# Reading an Interface: Replacements on a Helical Minibinder for a Ribonuclease P Protein

## The target and its site

The target is the ribonuclease P protein component from Hyphomicrobiales, possibly one domain of the full protein. It partners with an RNA in the enzyme that trims the leader from precursor tRNAs. The binder is a helical minibinder of 68 residues.

Target sequence: MERLLRRRDFLSAAKGRFVPQAGVLLQGRDRADDAPPRVGFTCTKKLGNAVARNRIRRRIKEAARLVMADVARPGFDYVLIGREASKTRAFEALKKDIISAVSKLHATPGVGDTRTKR

Starting binder sequence: SREELYEELKRIFKELGLEKAFEKFLEAYENGEGDDAWLELVLKLFDVASSDEANSTIALLVDFLSAQ

The predicted pose of the binder on its target:
Amino acid sequence: MERLLRRRDFLSAAKGRFVPQAGVLLQGRDRADDAPPRVGFTCTKKLGNAVARNRIRRRIKEAARLVMADVARPGFDYVLIGREASKTRAFEALKKDIISAVSKLHATPGVGDTRTKR
Amino acid sequence: SREELYEELKRIFKELGLEKAFEKFLEAYENGEGDDAWLELVLKLFDVASSDEANSTIALLVDFLSAQ
């Protein structure tokens, strides 16, 4: 799983669609290629000190490791963003949040196409 | 134009009570250190706006950042 590398890649990644869940915020972006999916993990400094944020990231990363292969699609970049509730969300609920968020991302009109609404 | 996008974004963020977070993000972005401020702004948007409104606002902000 590759991380985003440059400021220019930041703008490209920021153009995706966001899907909120209780324990994570998913951002997904169609790269319009056939390369393997890429998944990134992050949380804002407001969620706590470095130890707390590392714990949140590790929990989300591990949950994603267990479920992303079942729901991720080639040609997509995904970012899982920690939220306040990520601190206390049960691990099994985090897994369900990720599955639901990715499934919802891909079920929404316009995902995979530039315009499918209408 | 870029100026029109900026004024529209200012109006939106002021209405949502997020004008300070928006300006903080822009300042950090101009200094090449916008990652944390971006996440804060995005998360705050999803706290106060519907998913569709937040995504539309983010799309507009990205258009502004991409404009010359």

No laboratory has tested these proteins: the structures, and every effect on binding, are computed.

The site combines greasy patches with a strong positive charge. On the target, helix residues F10, L11 and A14 offer a nonpolar surface, continued by F18, P20 and L25 on strands and by T42 and I81 at strand positions nearby. Around them lie the target's R3, R7, R17, K45, K46 and R83.

The starting binder meets this surface mainly with helices 3 and 4. On helix 3, W38 lies against target F10 and A14, L39 against T42 and I81, and F46 against F18, P20 and L25. D36 hydrogen-bonds to T44 and to the backbone of K45, E40 touches K46, and D47 forms a salt bridge with R83. On helix 4, N55 hydrogen-bonds to the backbone of F18, while V62 meets A14 and L65 meets L11. From helix 2, Y29 touches F10 and L11.

Each problem below changes the parent sequence, meaning the best design up to that point.

## Helix 4 at F18, and helix 3 at F10

Problem. In the parent sequence, N55 on the binder's helix 4 becomes threonine: N55T. Can another small polar residue do the same job?

Solution. The replacement is predicted to destabilize the complex strongly, so the parent sequence stays. The binder's N55 holds the backbone of target F18 with a side-chain hydrogen bond and also rests against F18. T55 keeps no lasting contact with the target. Threonine's shorter side chain probably cannot replace what asparagine does here. Elsewhere, the binder's K24 comes close to target K46, setting two positive charges near each other.

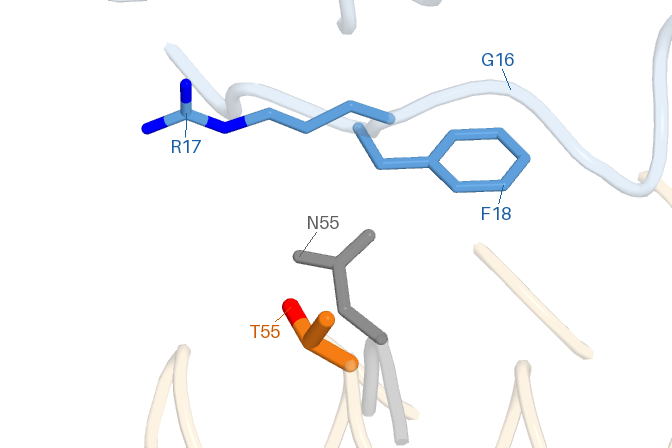
Close-up of N55T, with the old side chain in gray, the new one in orange and target residues G16, R17 and F18 in blue. In every panel, a dashed line is a polar contact in that particular model; the discussion ignores those that don't recur across predictions.

Problem. Two binder positions now change together, W38Y on helix 3 and N55Y on helix 4. How does a pair of tyrosines fare?

Solution. Predicted affinity decreases sharply, and the parent sequence is kept. Before the change, W38 covers target F10 and A14, and N55 bonds to the backbone of F18. The model does not place either tyrosine reliably, so the new contacts cannot be read. Tyrosine is much bulkier than asparagine, which may be a poor match for position 55, but this pair cannot say which replacement does the harm.

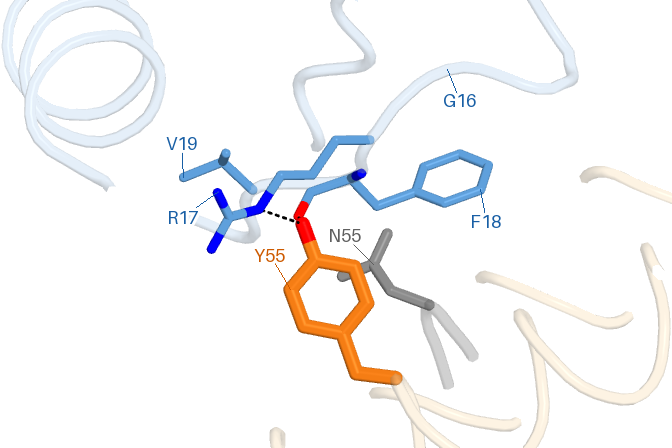
Close-up of N55Y, with target residues G16, R17, F18 and V19.

## Helix 3 along the T44–K46 edge

Problem. E40 on the binder's helix 3 is replaced by its neutral counterpart, glutamine: E40Q. What does losing the negative charge do?

Solution. The predicted effect is positive, and Q40 enters the parent sequence. Both the old E40 and the new Q40 lie against target K46. On charge alone, glutamate beside a lysine looks like the better choice, so the contacts do not explain the gain. They show only that the neutral side chain keeps its place.

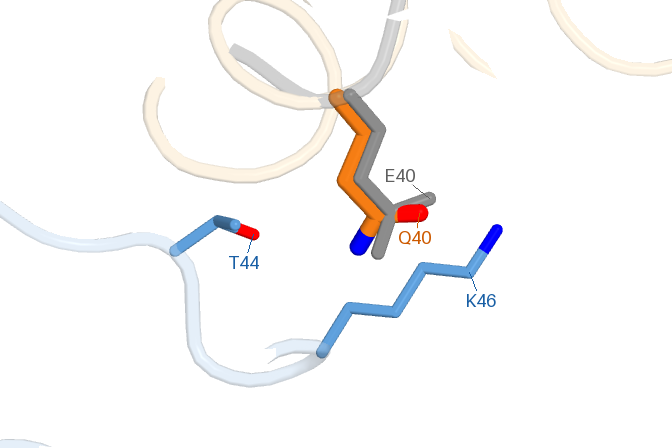
Close-up of E40Q, with target residues T44 and K46.

Problem. K44Q on the binder's helix 3 is combined with N55Y on helix 4. Does taking a positive charge off the binder help?

Solution. The pair is predicted to destabilize the complex by a wide margin, and neither replacement is carried forward. The binder's K44 sits near target K46, a meeting of like charges that might seem worth removing. N55, as before, bonds to the backbone of F18. Neither new side chain has a trustworthy position in the model. The value of K44Q alone therefore stays unknown, since it is tested only alongside a change at N55.

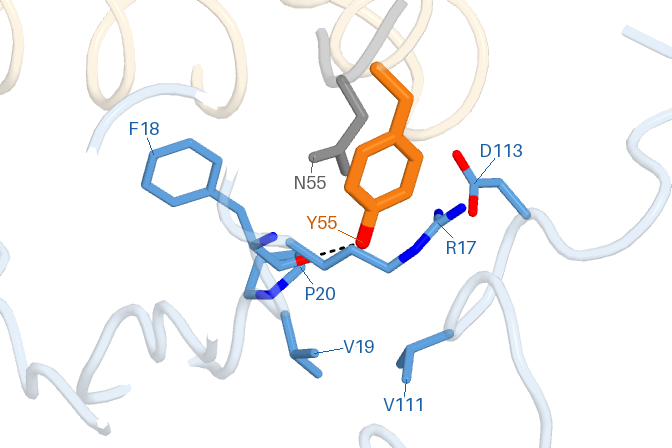
Close-up of N55Y, with target residues R17, F18, V19, P20, V111 and D113.

Problem. D36, on the binder's helix 3, becomes asparagine: D36N. The size hardly changes, but the charge disappears. Does that matter?

Solution. Predicted affinity decreases, plainly though not drastically, and D36 stays. In the parent sequence, D36 hydrogen-bonds to target T44 and to the backbone of K45, and rests against both residues. N36 keeps only the bond to the K45 backbone. The binder's Q40 picks up a contact with T44, which evidently does not compensate. A likely reason is that a negative charge suits the neighborhood of K45 better than a neutral group.

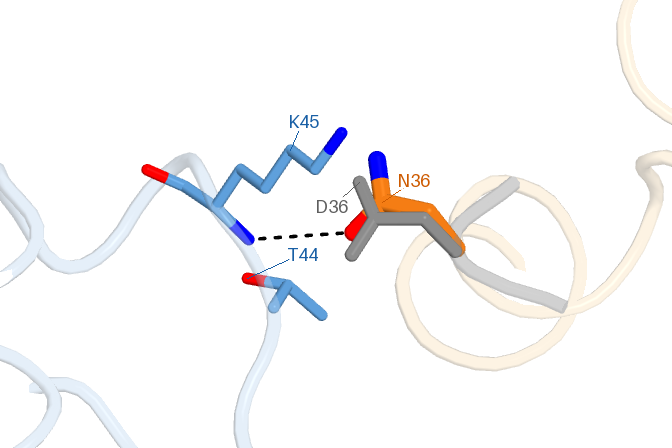
Close-up of D36N, with target residues T44 and K45.

## Helix 3 between F10 and I81

Problem. On helix 3, the binder's W38 becomes isoleucine: W38I. Is any greasy side chain enough here?

Solution. The replacement is predicted to destabilize the complex severely, so W38 remains. The tryptophan covers both F10 and A14 on the target, whereas I38 reaches only F10. The binder's F25 and Y29 also lose their contacts with F10. Isoleucine is smaller and not aromatic, so it probably leaves part of this patch uncovered.

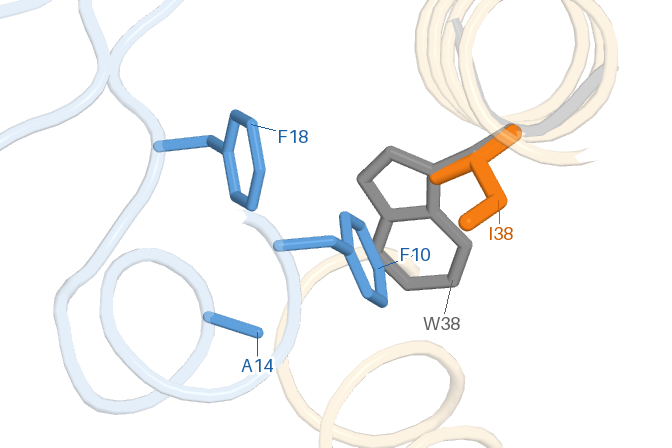
Close-up of W38I, with target residues F10, A14 and F18.

Problem. D36N returns, this time joined by L39Q, also on the binder's helix 3. What does a polar residue at position 39 add?

Solution. The predicted effect is strongly negative, and the parent sequence is unchanged. L39 rests on target T42 and I81, while D36 serves T44 and K45. The model gives no dependable placement for either new residue. Against this same parent, D36N alone costs less, so L39Q probably adds harm of its own. Glutamine's polarity is a plausible mismatch for the nonpolar side chain of I81.

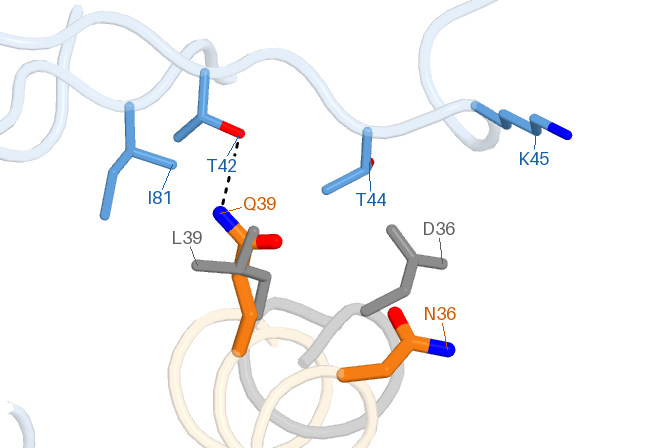
Close-up of L39Q and D36N, with target residues T42, T44, K45 and I81.

## The charged edge and the L25 patch

Problem. D36E on the binder's helix 3 keeps the charge but lengthens the side chain, and S66A on helix 4 comes with it. Where does this lead?

Solution. Predicted affinity increases, and both replacements join the parent sequence. E36 gives up the hydrogen bond to target T44 but still rests against T44 and K45 and still bonds to the K45 backbone. Position 66 only grazes L11, before and after. Elsewhere on the binder, the backbone of E30 gains a hydrogen bond to R3, and Q40 gains contact with T44. Retaining the negative charge near K45 fits the result, but the two replacements share the credit.

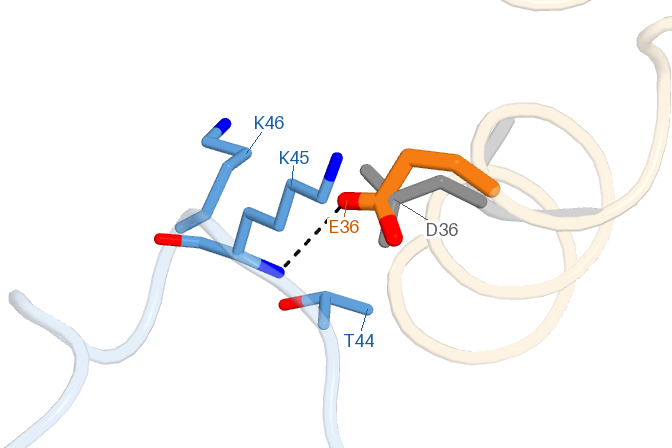
Close-up of D36E, with target residues T44, K45 and K46.

Problem. Two large nonpolar residues of the binder's helix 3 are altered, by L39A and F46M. Does the interface tolerate the trimming?

Solution. The pair is predicted to destabilize the complex heavily, and the parent sequence stands. In that parent, L39 touches target T42, C43, T44 and I81, but A39 does little more than brush T44. M46 still meets the same F18, P20 and L25 as F46 did. The visible loss is thus at position 39, where alanine is probably too small, though the test does not clear F46M of blame.

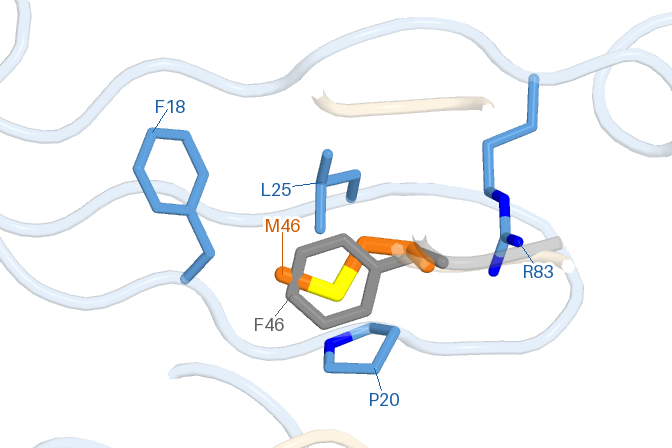
Close-up of F46M, with target residues F18, P20, L25 and R83.

Problem. At position 36 of the binder, the charge is now reversed: E36R. What follows?

Solution. Predicted affinity drops steeply, so E36 is retained. Its contacts with target T44 and K45, including the hydrogen bond to the K45 backbone, all vanish, and R36 finds no stable partner. The binder's D35 does gain contact with F10. Repulsion between arginine and the target's lysines, K45 and K46, is the likely cause.

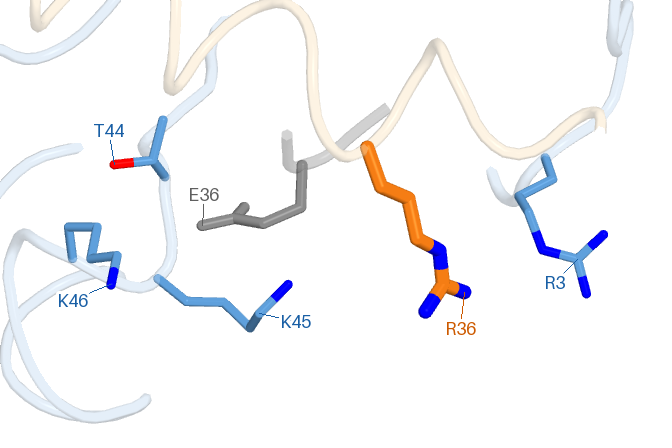
Close-up of E36R, with target residues R3, T44, K45 and K46.

## Helix 4 at L11, A14 and K15

Problem. N31I on the binder's helix 2 and V62I on helix 4 both install isoleucine. Does the added nonpolar bulk pay?

Solution. The predicted effect is positive, and both isoleucines enter the parent sequence. I62 rests on target A14 and K15 just as V62 did. N31 barely meets R3, and I31 has no lasting contact at all. Meanwhile the binder loses the E30 backbone bond to R3 and the D52 salt bridge with R17. The listed contacts therefore do not account for the gain, and the pair cannot be separated.

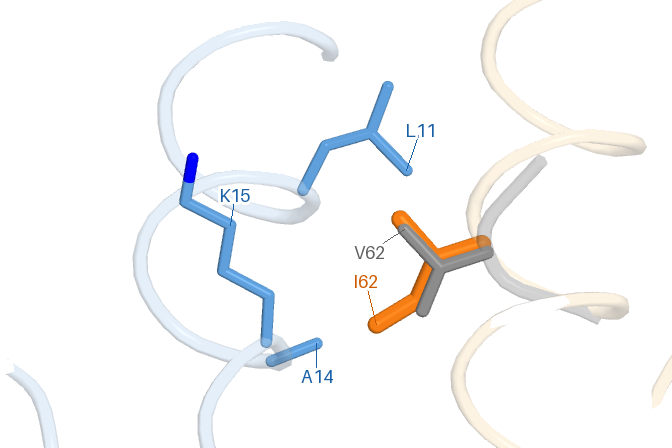
Close-up of V62I, with target residues L11, A14 and K15.

Problem. Helix 4 of the binder takes a charge and a truncation together, I62E and L65A. Can an acid beside target K15 make up for a smaller residue next door?

Solution. It cannot, by the model's account: the pair is predicted to destabilize the complex strongly and is dropped. E62 keeps contact with A14 and K15 and even adds a hydrogen bond to the K15 backbone. A65, however, loses the contact that L65 makes with L11, and the binder's Y29 lets go of R7. Alanine is probably too short to reach L11, but the share of each replacement remains open.

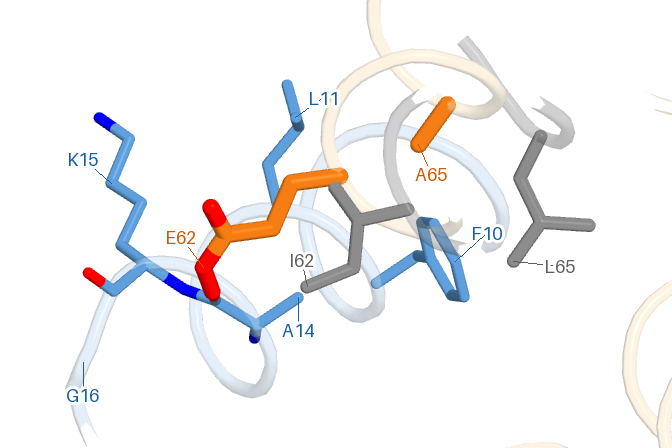
Close-up of I62E and L65A, with target residues F10, L11, A14, K15 and G16.

## The aromatic cluster around F10

Problem. W38Y is now made alone on the binder's helix 3. Is a smaller aromatic ring sufficient?

Solution. Predicted affinity falls far, and W38 stays in place. Y38 keeps target A14 but loses F10, and the binder shifts in its modelled pose. Other binder contacts go too: F25 with F10, Y29 with R7, and L39 with T42. Tyrosine's smaller ring probably cannot fill the space that tryptophan occupies.

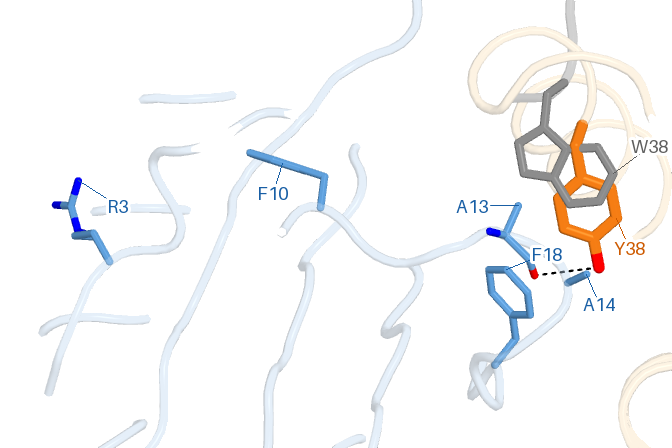
Close-up of W38Y, with target residues R3, F10, A13, A14 and F18.

Problem. Y29H on the binder's helix 2 is paired with E36S on helix 3. How do these two smaller residues perform?

Solution. The predicted effect is markedly negative, and the parent sequence is kept. Y29 lies against target R7 and F10, while E36 touches T44 and K45 and bonds to the K45 backbone. Neither replacement is positioned with confidence. Serine lacks glutamate's charge and length, which may contribute, but the pair does not separate that from the change at Y29.

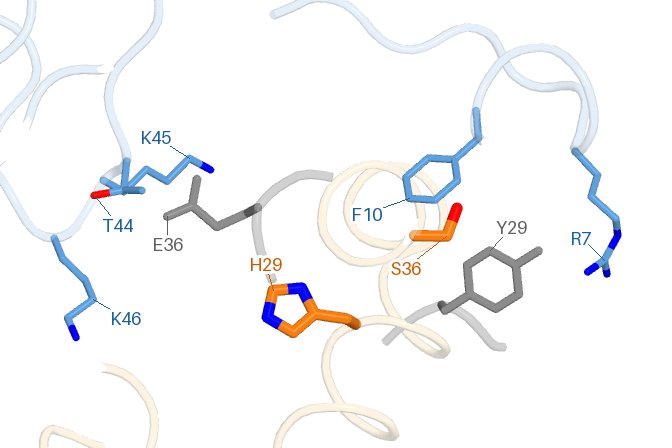
Close-up of Y29H and E36S, with the variant laid onto the earlier design's pose and target residues R7, F10, T44, K45 and K46.

Problem. W38F tries another aromatic ring on the binder's helix 3, while Q40E puts back the original glutamate. What is the result?

Solution. The complex is predicted to be much less stable, and neither replacement is carried forward. On paper little is missing: F38 touches target F10 and A14 and adds F18, and E40 still meets T44 and K46. The binder's D35 gains F10, while Y29 loses R7. These contacts do not explain so large a drop, and it cannot be assigned to one position.

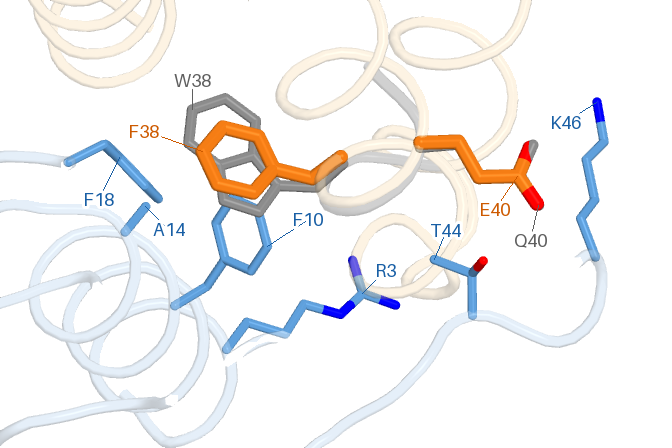
Close-up of W38F and Q40E, with target residues R3, F10, A14, F18, T44 and K46.

Problem. G34, at the start of the binder's helix 3, becomes proline: G34P. Does the stiffer residue fit?

Solution. The replacement is predicted to stabilize the complex, and P34 is carried forward. G34 only skims target F10, whereas P34 rests firmly against it. Proline brings a nonpolar side chain that glycine lacks, which probably extends the cover over F10.

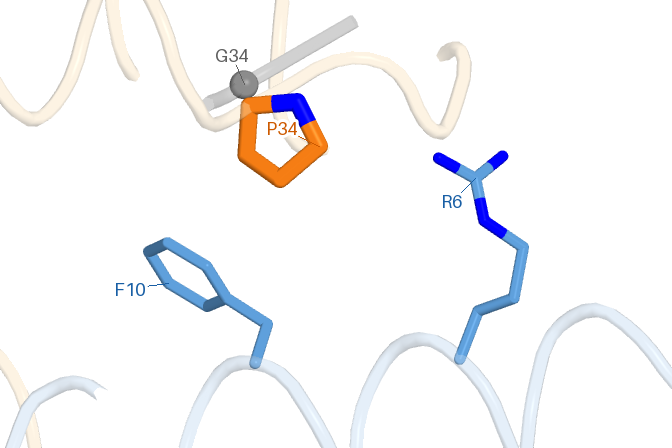
Close-up of G34P, with target residues R6 and F10.

## What this target wants from a binder

The last parent sequence is the best design overall. It differs from the start by N31I, G34P, D36E, E40Q, V62I and S66A, and its predicted affinity is far higher.

Final binder sequence: SREELYEELKRIFKELGLEKAFEKFLEAYEIGEPDEAWLQLVLKLFDVASSDEANSTIALLIDFLAAQ

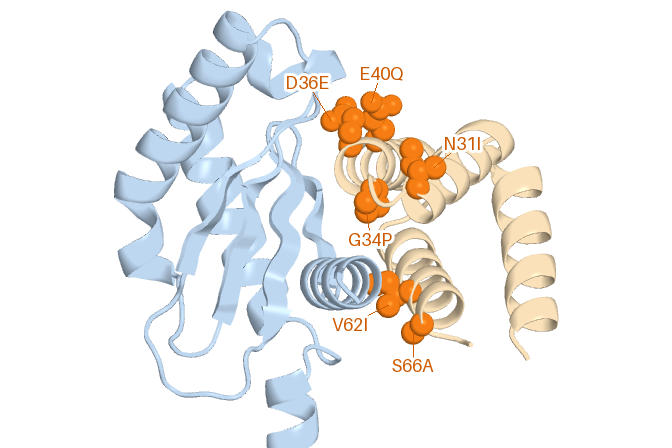
The whole final complex, with the target in pale blue, the binder in pale orange and the side chains that differ from the start as orange spheres.

The predictions favor a broad nonpolar core with selective polar contacts at its edges. Over target F10 and A14, they favor tryptophan at binder position 38: isoleucine and tyrosine each fail alone, and phenylalanine fails in company. Proline at position 34 adds cover on F10. Leucine at 39 appears to suit T42 and I81, since glutamine and alanine both accompany large losses, though never alone. F46 and L65 bridge further nonpolar patches, but their own importance is not isolated.

Near K45, position 36 calls for a negative side chain. Asparagine is worse and arginine far worse, while glutamate arrives in a favorable pair. It does not follow that every lysine wants an acid: beside K46, neutral glutamine at position 40 is predicted to beat glutamate. At position 55, asparagine's hydrogen bond to the F18 backbone looks hard to replace, since threonine alone is strongly unfavorable. At position 62, isoleucine is a reasonable choice, with its credit shared.

What to avoid, then, is shrinking W38, placing positive charge beside K45, and giving up N55. Even so, contacts are an imperfect guide: some variants improve while losing them, and others fail while keeping them.